Mutating an antibody Fv against Arabidopsis IAA19

The target was the PB1 domain of auxin-responsive protein IAA19 from Arabidopsis thaliana: LGYVKVSMDGVPYLRKMDLGSSQGYDDLAFALDKLFGFRGIGVALKDGDNCEYVTIYEDKDGDWMLAGDVPWGMFLESCKRLRIMKRSD

The starting Fv, with heavy and light chains each numbered sequentially, was: VH: EVKLVESGGGLVQPGGSLKLSCATSGFTFSNYAMYWVRQNSEKRLEWVAFINHDGSKKFYADIVKGRFTISRDNAKNTLYLQMSRLKSEDTAMYYCTRDKRPIPIGDTGASPLSDWGQGTLVTVSA VL: DIQMTQTTSSLSASLGDRVTISCRASQDISYKLNWYQQKPDGTVKLLIFYAFILNSGVPSRFSGSGSGTDYSLTISNLEQEDIATYFCQQYYSTPSTFGGGTKLEIL

This is the structural model for those sequences.
């Protein structure tokens, strides 16, 4: 499936990751934490209500979706890029 | 491009029946749950009915239970609403809407509604 | 059922203004809150889901905020095309319910 670009709000650089090496959203959560210095991004994938960040993705049709709102297989096939978005209160 | 086109609205007397249709295109219809939402003359929006992707689950607003039946034909990419024993309070613009989230997550009956048709007007008047 | 309240039924503002539209839920809905725009011709579009995520194609001058029972839609730098009625909707539980709407007019 190849590499996708990952951005994080408030961070001036992009990362790339191979989604095909992840076995599901739990693996993705850990990989994102590793990419951005373990800032609690993994918790945001599982329980976004209590986290500063939420993970969203753009699908191949250009639609923004909340990560975890689709089955993992559909996510792998459709994800064009990821954004770790800072919650706005 | 997702398209939802409602039809079948019109003027009907109290106690009457009417069947609404919603022709869909631009997405894989069988991957998404569908909804009917209505808007009355006071502009209030009210969810009416839900049907999951294969029609095995259907939910209705209490005010329409026993009078309305939601159905779908996945071979024709069409959603339906059969309305019976119509009352004046059923007068509204009826919208066909699509769940934002594909199956199975979107099959719960509570989701963002990503696409709306233009609506079809139902008027129930003596 | 969860009741959604938009206490302001209509609102007037000038081009370029910032406006905020409020929505209150009768119980905690854990960010499961959408905002819709209905144009005068009846066209309805999803603007925001999950309280603050912009749907595709929505201008960045729209933003959502809030938590628990209290949520807001903010429109910055108002444009003529923003003349519409704005509805909130919870999707925390069935039946999914809508607020009464807030009509925005531009002077």
């Amino acid at each position: 499936l190849g590499y996708v670009k990952v951005s994080m709000d408030g961070v001036p650089y992009l990362r790339k990751m191979d989604l095909g090496s992840s076995q599901g959203y739990d693996d993705l959560a850990f990989a994102l934490d590793k990419l951005f210095g373990f800032r609690g991004i993994g918790v945001a994938l599982k329980d976004g209500d209590n986290c500063e960040y939420v993970t969203i993705y753009e699908d191949k049709d250009g639609d923004w979706m909340l990560a975890g709102d689709v089955p993992w297989g559909m996510f792998l096939e459709s994800c064009k890029r990821l954004r770790i978005m800072k919650r706005s209160d | 491009e997702v398209k939802l086109v409602e039809s079948g609205g019109g003027l009907v007397q109290p106690g009457g029946s009417l069947k609404l249709s919603c022709a869909t295109s631009g997405f894989t219809f069988s991957n998404y749950a569908m909804y009917w939402v209505r808007q009355n003359s006071e502009k209030r929006l009210e969810w009416v009915a839900f049907i999951n992707h294969d029609g095995s689950k259907k939910f209705y607003a209490d005010i329409v239970k026993g009078r309305f039946t939601i159905s779908r034909d996945n071979a024709k990419n069409t959603l339906y609403l059969q309305m019976s024993r119509l009352k004046s309070e059923d007068t509204a613009m009826y919208y066909c809407t699509r769940d934002k989230r594909p199956i199975p997550i979107g099959d719960t009956g509570a989701s963002p509604l990503s696409d709306w048709g233009q609506g079809t007007l139902v008027t129930v008047s003596a | 059922d969860i009741q959604m309240t938009q206490t302001t039924s209509s609102l007037s503002a000038s081009l370029g203004d910032r406006v905020t539209i409020s929505c209150r839920a009768s119980q905690d809905i854990s960010y499961k809150l959408n905002w819709y725009q209905q144009k005068p011709d009846g066209t309805v579009k999803l603007l925001i889901f999950y309280a603050f995520i912009l749907n595709s194609g929505v201008p960045s001058r729209f933003s959502g905020s809030g938590s628990g029972t209290d949520y807001s839609l903010t429109i910055s730098n108002l444009e003529q095309e923003d003349i519409a009625t704005y509805f909130c909707q919870q999707y925390y539980s069935t039946p999914s319910t809508f607020g009464g709407g807030t009509k925005l007019e531009i002077l």

All structures and binding effects described here were predicted by computation, and none was measured.

With heavy I105N, predicted affinity stayed near that of the parent, the best design so far. In CDR-H3, Ile105 had packed against target Asp69, Val70 and Pro71. Asparagine kept only Asp69 but hydrogen-bonded to the backbone of target Gly68 and Asp69, while light Lys32 lost its salt bridge to target Asp49. The polar gains may have offset the losses, and the parent was kept.

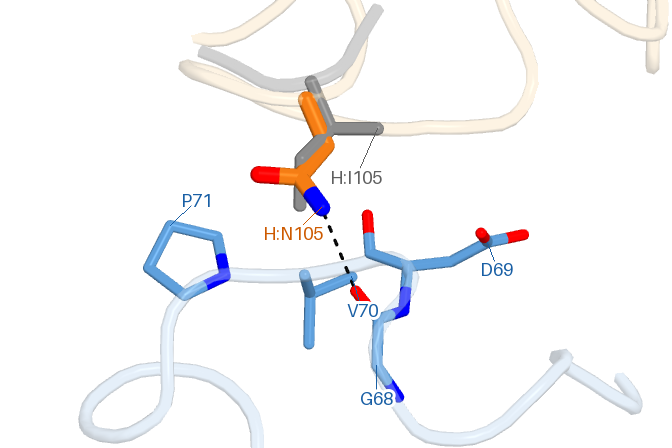
Heavy I105N beside target Gly68, Asp69, Val70 and Pro71, with the old side chain gray, the new one orange and target residues blue. Here and below, any dashes link polar atoms that lie close in one sampled model; the text goes by what most predictions agree on, which may be fewer bonds.

Light K32E modified CDR-L1, and predicted affinity fell. Glutamate made no lasting contact where lysine had paired with target Asp49, and light Tyr50 switched its hydrogen bond from that aspartate to target Arg87. Placing one carboxylate near another probably turned attraction into repulsion.

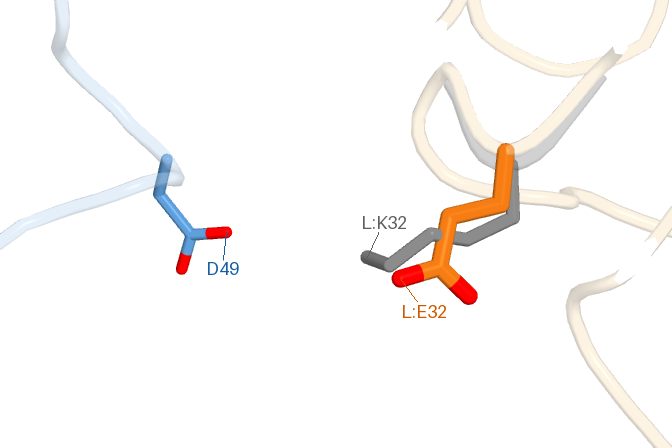
Light K32E with target Asp49.

If heavy K100R/light Y50F were made, binding would probably be severely compromised. Heavy Lys100 had hydrogen-bonded to the backbone of target Trp64 and packed on Met65, while light Tyr50 had hydrogen-bonded to target Asp49 and touched Leu66. Phenylalanine lacks the hydroxyl for such a bond, and arginine is bulkier than lysine, but the candidate gave no reliable pose and neither mutation could be singled out.

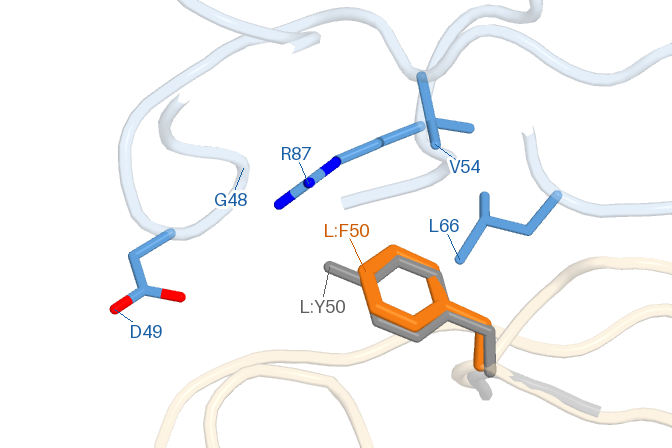
Light Y50F with target Gly48, Asp49, Val54, Leu66 and Arg87.

For light S30P, the parent's predicted affinity was retained. This CDR-L1 serine had only grazed target Asp49, whereas proline packed against it. A small nonpolar contact with a charged residue seemed to be worth little, and the mutation was not adopted.

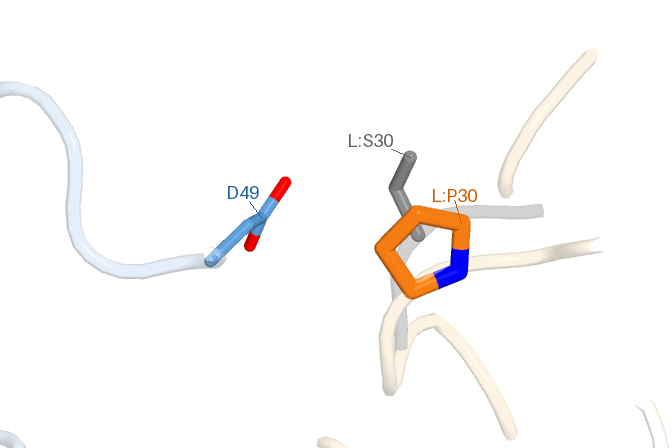
Light S30P with target Asp49.

Through heavy P102L/light I53K, predicted affinity dropped sharply. Heavy Pro102 had rested on target Val70 and Met74, and light Ile53 on target Ile56. The candidate could not be placed with confidence. Loosening CDR-H3 by removing a proline, or bringing a charge to a hydrophobic contact, could each have been responsible.

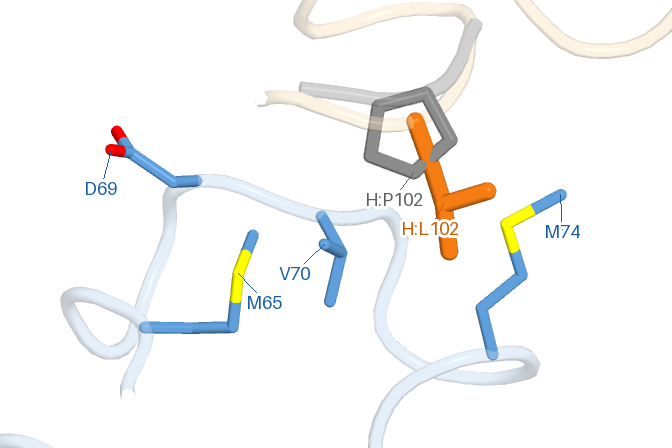
Heavy P102L, laid onto the parent's pose, with target Met65, Asp69, Val70 and Met74.

Light Y31A/Y50E would be expected to weaken binding. Light Tyr31 had packed against target Asp49 and Arg87, next to the contacts of light Tyr50. No dependable pose emerged, but the pair removed both aromatic rings and put an acid where a hydrogen bond to target Asp49 had been, and either change might have hurt.

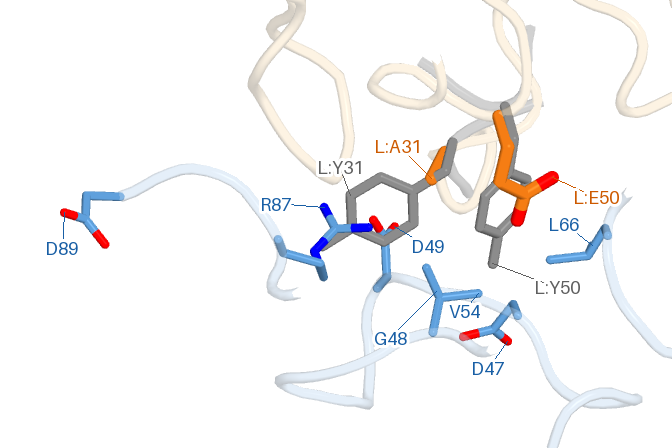
Light Y31A/Y50E with target Asp47, Gly48, Asp49, Val54, Leu66, Arg87 and Asp89.

With light F52G, predicted affinity improved over the parent. The CDR-L2 phenylalanine had packed on target Val54, Met85 and Arg87, and glycine hardly reached Met85. However, light Ile53 now also met target Leu66, and light framework Ser65 met target Ser88. The ring had perhaps been keeping neighboring surfaces from settling together, a reminder that a residue can touch the target without helping. This candidate became the parent.

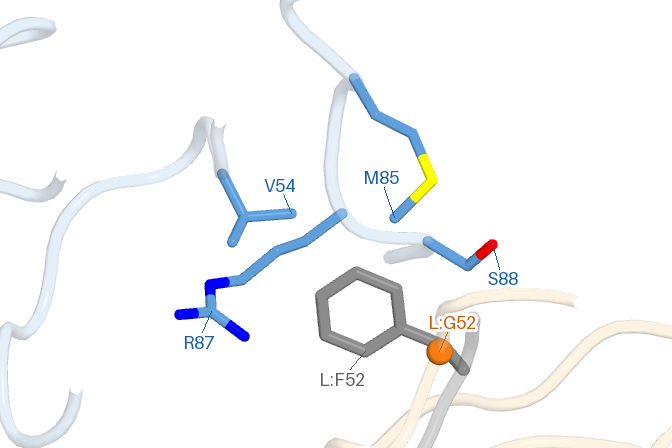
Light F52G with target Val54, Met85, Arg87 and Ser88.

Light S30L/I53L was introduced next, and predicted affinity fell steeply, with no trustworthy pose. Light Ser30 had no persistent contact in this parent, while light Ile53 lay against target Ile56 and Leu66. Leucine is similarly hydrophobic but branches differently, so it may have fitted poorly at 53, although the added bulk at 30 could not be excluded.

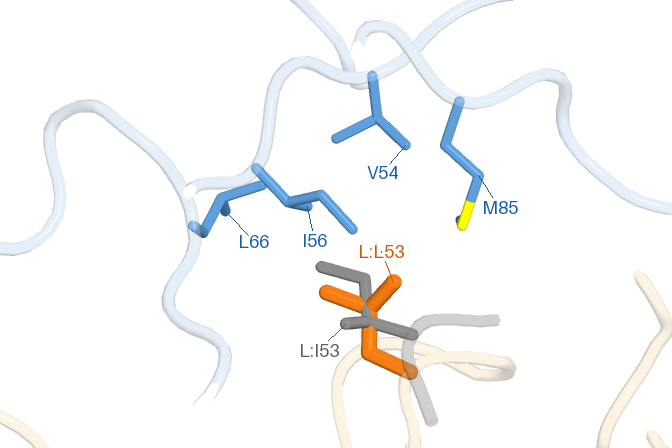
Light I53L with target Val54, Ile56, Leu66 and Met85.

Were heavy R101Y made, binding would probably suffer greatly. This CDR-H3 arginine had packed against target Asp69 and formed a salt bridge with it, which neutral tyrosine cannot do. The model found no convincing pose. Since the mutation came alone, the loss belonged to this position and most likely reflected the missing charge pair.

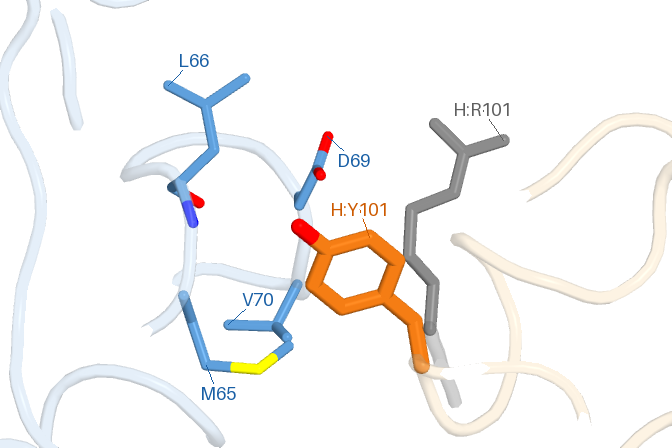
Heavy R101Y, laid onto the parent's pose, with target Met65, Leu66, Asp69 and Val70.

For light F49Y/S56N, predicted affinity was greatly diminished. Light Phe49, a framework residue bordering CDR-L2, had packed on target Trp64 and Met65, and light Ser56 had hydrogen-bonded to the backbone of target Gly62 and Trp64. The added hydroxyl or the larger amide might have disturbed this close fit, but the pose was too uncertain to say which.

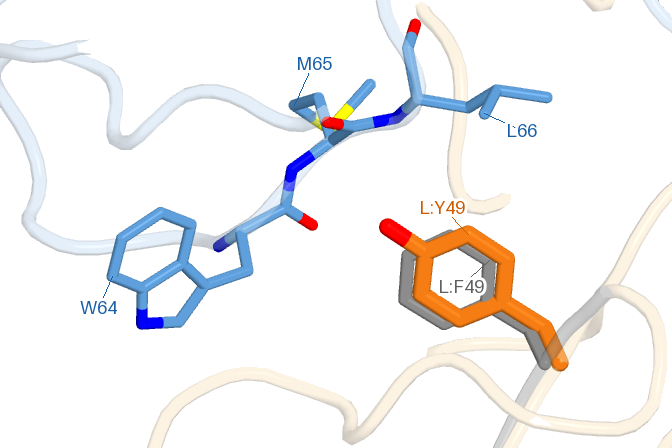
Light F49Y, laid onto the parent's pose, with target Trp64, Met65 and Leu66.

Through heavy D107N/light S56R, predicted affinity rose. Light Arg56 traded the serine's bonds for a hydrogen bond to the backbone of target Asp61, packing on Gly62 and Asp63, and a salt bridge with Asp63. Heavy 107 made no stable contact before or after, while heavy Ile103 gained target Met74 and heavy Pro104 lost target Pro71. Both mutations made the binder more positive, which plausibly suited this acidic surface, though their shares could not be separated. Both were carried forward.

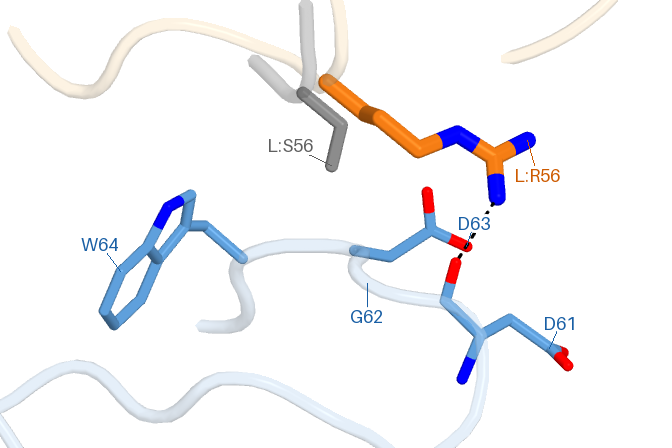
Light S56R with target Asp61, Gly62, Asp63 and Trp64.

If heavy I103M/light N55H were added, binding would probably improve. Heavy Met103 packed on target Met74 as isoleucine had. Light His55 hydrogen-bonded to target Asp63, where asparagine had made no regular contact, and heavy Lys100 gained a salt bridge to the same aspartate, which light Arg56 now held through a backbone hydrogen bond. This richer polar network may explain the gain, although neither mutation was tried alone. The pair joined the parent.

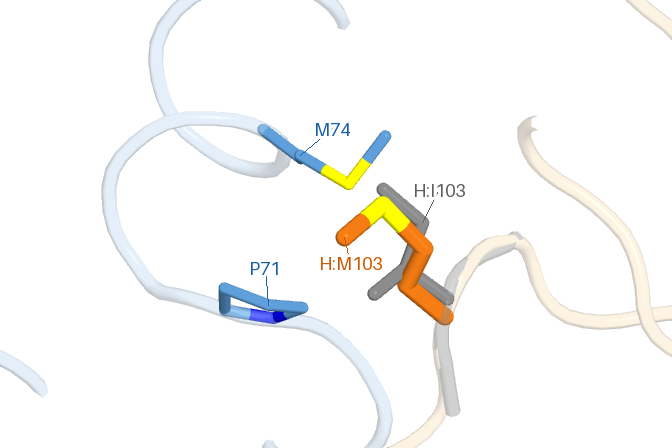
Heavy I103M with target Pro71 and Met74.

With heavy P104A, predicted affinity was essentially unchanged. Proline and alanine both merely brushed target Asp69, and heavy Met103 picked up target Pro71. This proline's ring therefore appeared dispensable, but the parent stayed as it was.

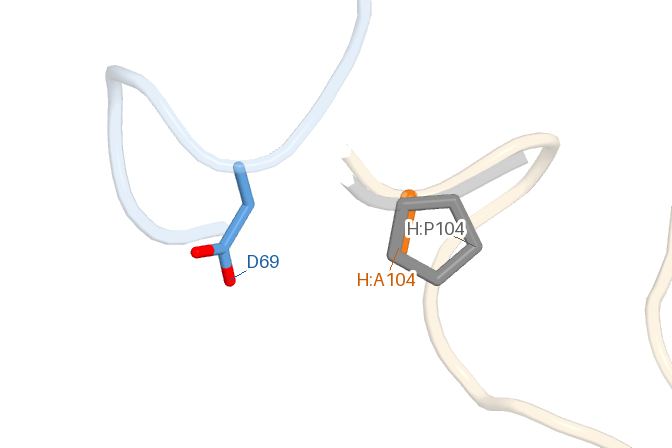
Heavy P104A with target Asp69.

Light Y50R/R56K altered both ends of CDR-L2, and predicted affinity plunged. Light Tyr50 had been bonding to target Asp49 while packing on Val54 and Leu66, and light Arg56 had lain along target Asp61 to Asp63. No credible pose was obtained. Arginine at 50 could in principle pair with the aspartate but might serve the hydrophobic neighbors poorly, and the lysine may also have contributed.

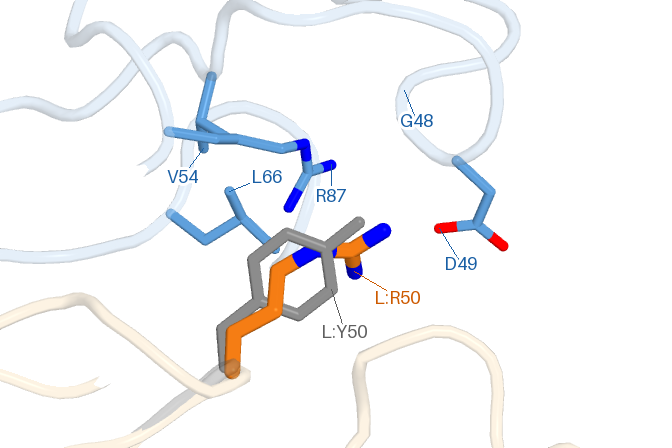
Light Y50R, laid onto the parent's pose, with target Gly48, Asp49, Val54, Leu66 and Arg87.

Light F49W/R56K would be expected to compromise binding badly. The tryptophan packed on target Met65 and Leu66 instead of Trp64 and Met65. The lysine kept most of the arginine's contacts but not the backbone hydrogen bond with target Asp63. Heavy Lys100 also lost its packing on target Met65, and heavy Arg101 and Ile105 lost packing and a backbone bond, respectively, with target Asp69. The larger ring may have displaced CDR-H3, though its effect was not isolated.

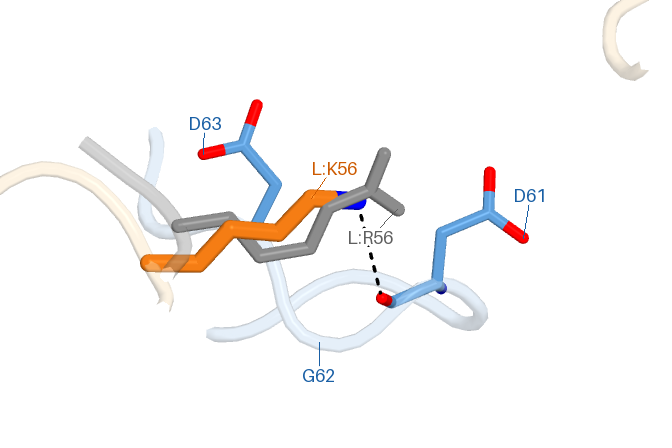
Light R56K with target Asp61, Gly62 and Asp63.

For heavy I105Y, predicted affinity was lower than the parent's. Tyrosine hydrogen-bonded to the backbone of target Gly68 and still packed on Asp69 and Val70, but gave up Pro71 and the backbone-to-backbone bond with Asp69. Heavy Pro104 gained target Pro71, while heavy Met103 lost target Met74. Since the smaller asparagine had been tolerated in an earlier parent, bulk seemed a likelier problem than polarity.

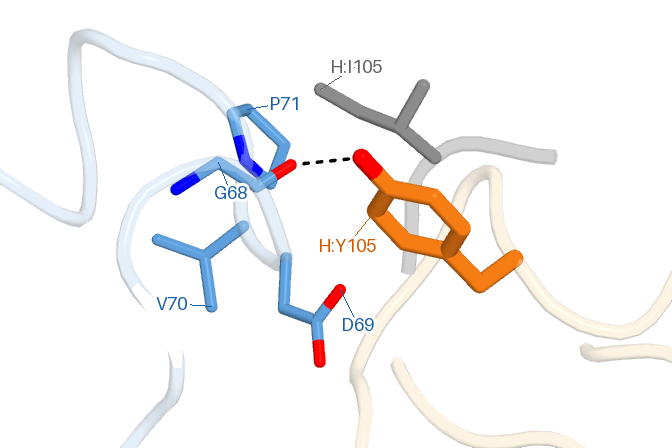
Heavy I105Y with target Gly68, Asp69, Val70 and Pro71.

Through light G52P/R56K, predicted affinity declined. Proline packed on target Met85, but light Ile53 lost target Leu66, the contact that had appeared when glycine arrived. Lysine again lacked the backbone bond with target Asp63. The pattern was consistent with position 52 needing room or flexibility, but the lysine could also have been responsible.

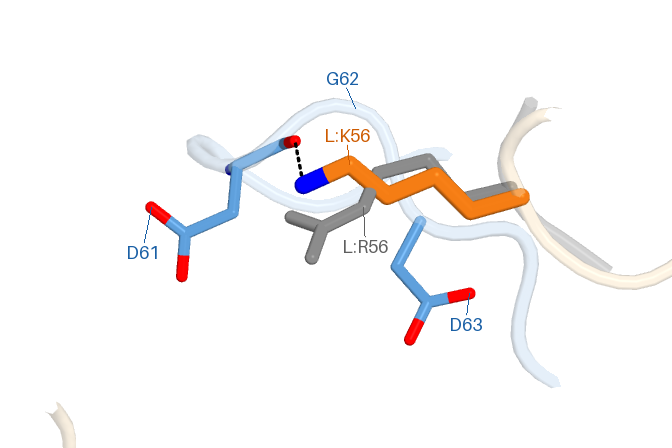
Light R56K with target Asp61, Gly62 and Asp63.

If light F49Y/L54Y were made, binding would probably be much weaker. Light Tyr49 replaced the phenylalanine's packing with hydrogen bonds to the backbone of target Trp64 and Leu66, while light 54 scarcely touched target Trp64 as either residue. Heavy Met103 lost target Met74, and the backbone bonds from heavy Ile105 to target Asp69 and from light Arg56 to target Asp61 disappeared. The new bonds apparently did not repay these losses, whichever mutation caused them.

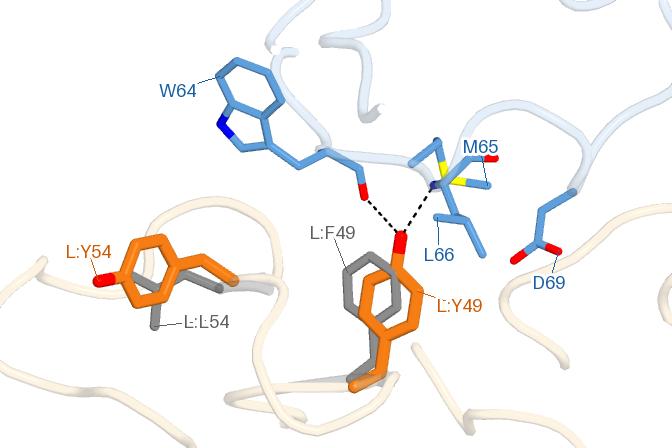
Light F49Y/L54Y with target Trp64, Met65, Leu66 and Asp69.

The best design combined heavy I103M/D107N with light F52G/N55H/S56R. It was predicted to bind far better than the starting Fv, with moderate confidence in the modelled interface. Its sequence was: VH: EVKLVESGGGLVQPGGSLKLSCATSGFTFSNYAMYWVRQNSEKRLEWVAFINHDGSKKFYADIVKGRFTISRDNAKNTLYLQMSRLKSEDTAMYYCTRDKRPMPIGNTGASPLSDWGQGTLVTVSA VL: DIQMTQTTSSLSASLGDRVTISCRASQDISYKLNWYQQKPDGTVKLLIFYAGILHRGVPSRFSGSGSGTDYSLTISNLEQEDIATYFCQQYYSTPSTFGGGTKLEIL

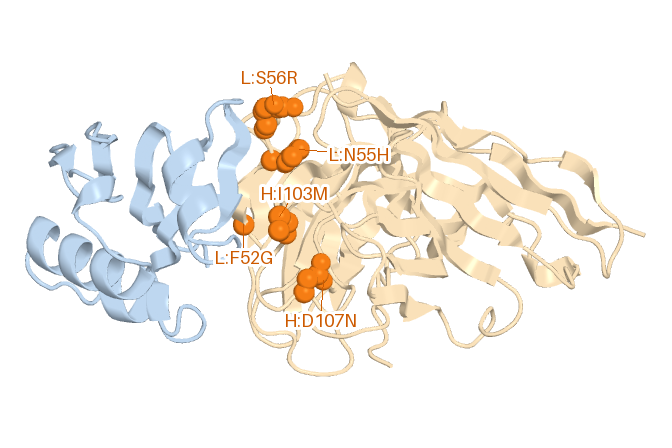
The whole final complex, with the target pale blue, the binder pale orange and side chains that differ from the start as orange spheres.

Overall, the predictions favored positive charges and hydrogen-bond donors facing the target's aspartates: heavy Arg101 at Asp69, light Lys32 and Tyr50 at Asp49, and heavy Lys100 with light His55 and Arg56 around Asp61 and Asp63. The evidence was clearest for heavy 101 and light 32, where single mutations removing the positive charge lowered predicted affinity.

Between these polar anchors, the favored design offered well-fitted nonpolar side chains: light Phe49 on target Trp64 and Met65, light Ile53 on target Ile56 and Leu66, and heavy Pro102, Met103 and Ile105 over target Val70, Pro71 and Met74. Light Tyr31 lay against target Asp49 and Arg87, and glycine was preferred at light 52. Heavy P104A, heavy I105N and light S30P were tolerated without benefit. The predictions argued against acids near target Asp49 and large rings at light 52 or heavy 105. They also suggested caution in replacing light Phe49, Tyr50, Ile53 or Arg56, even conservatively, although those replacements were only ever tried in pairs.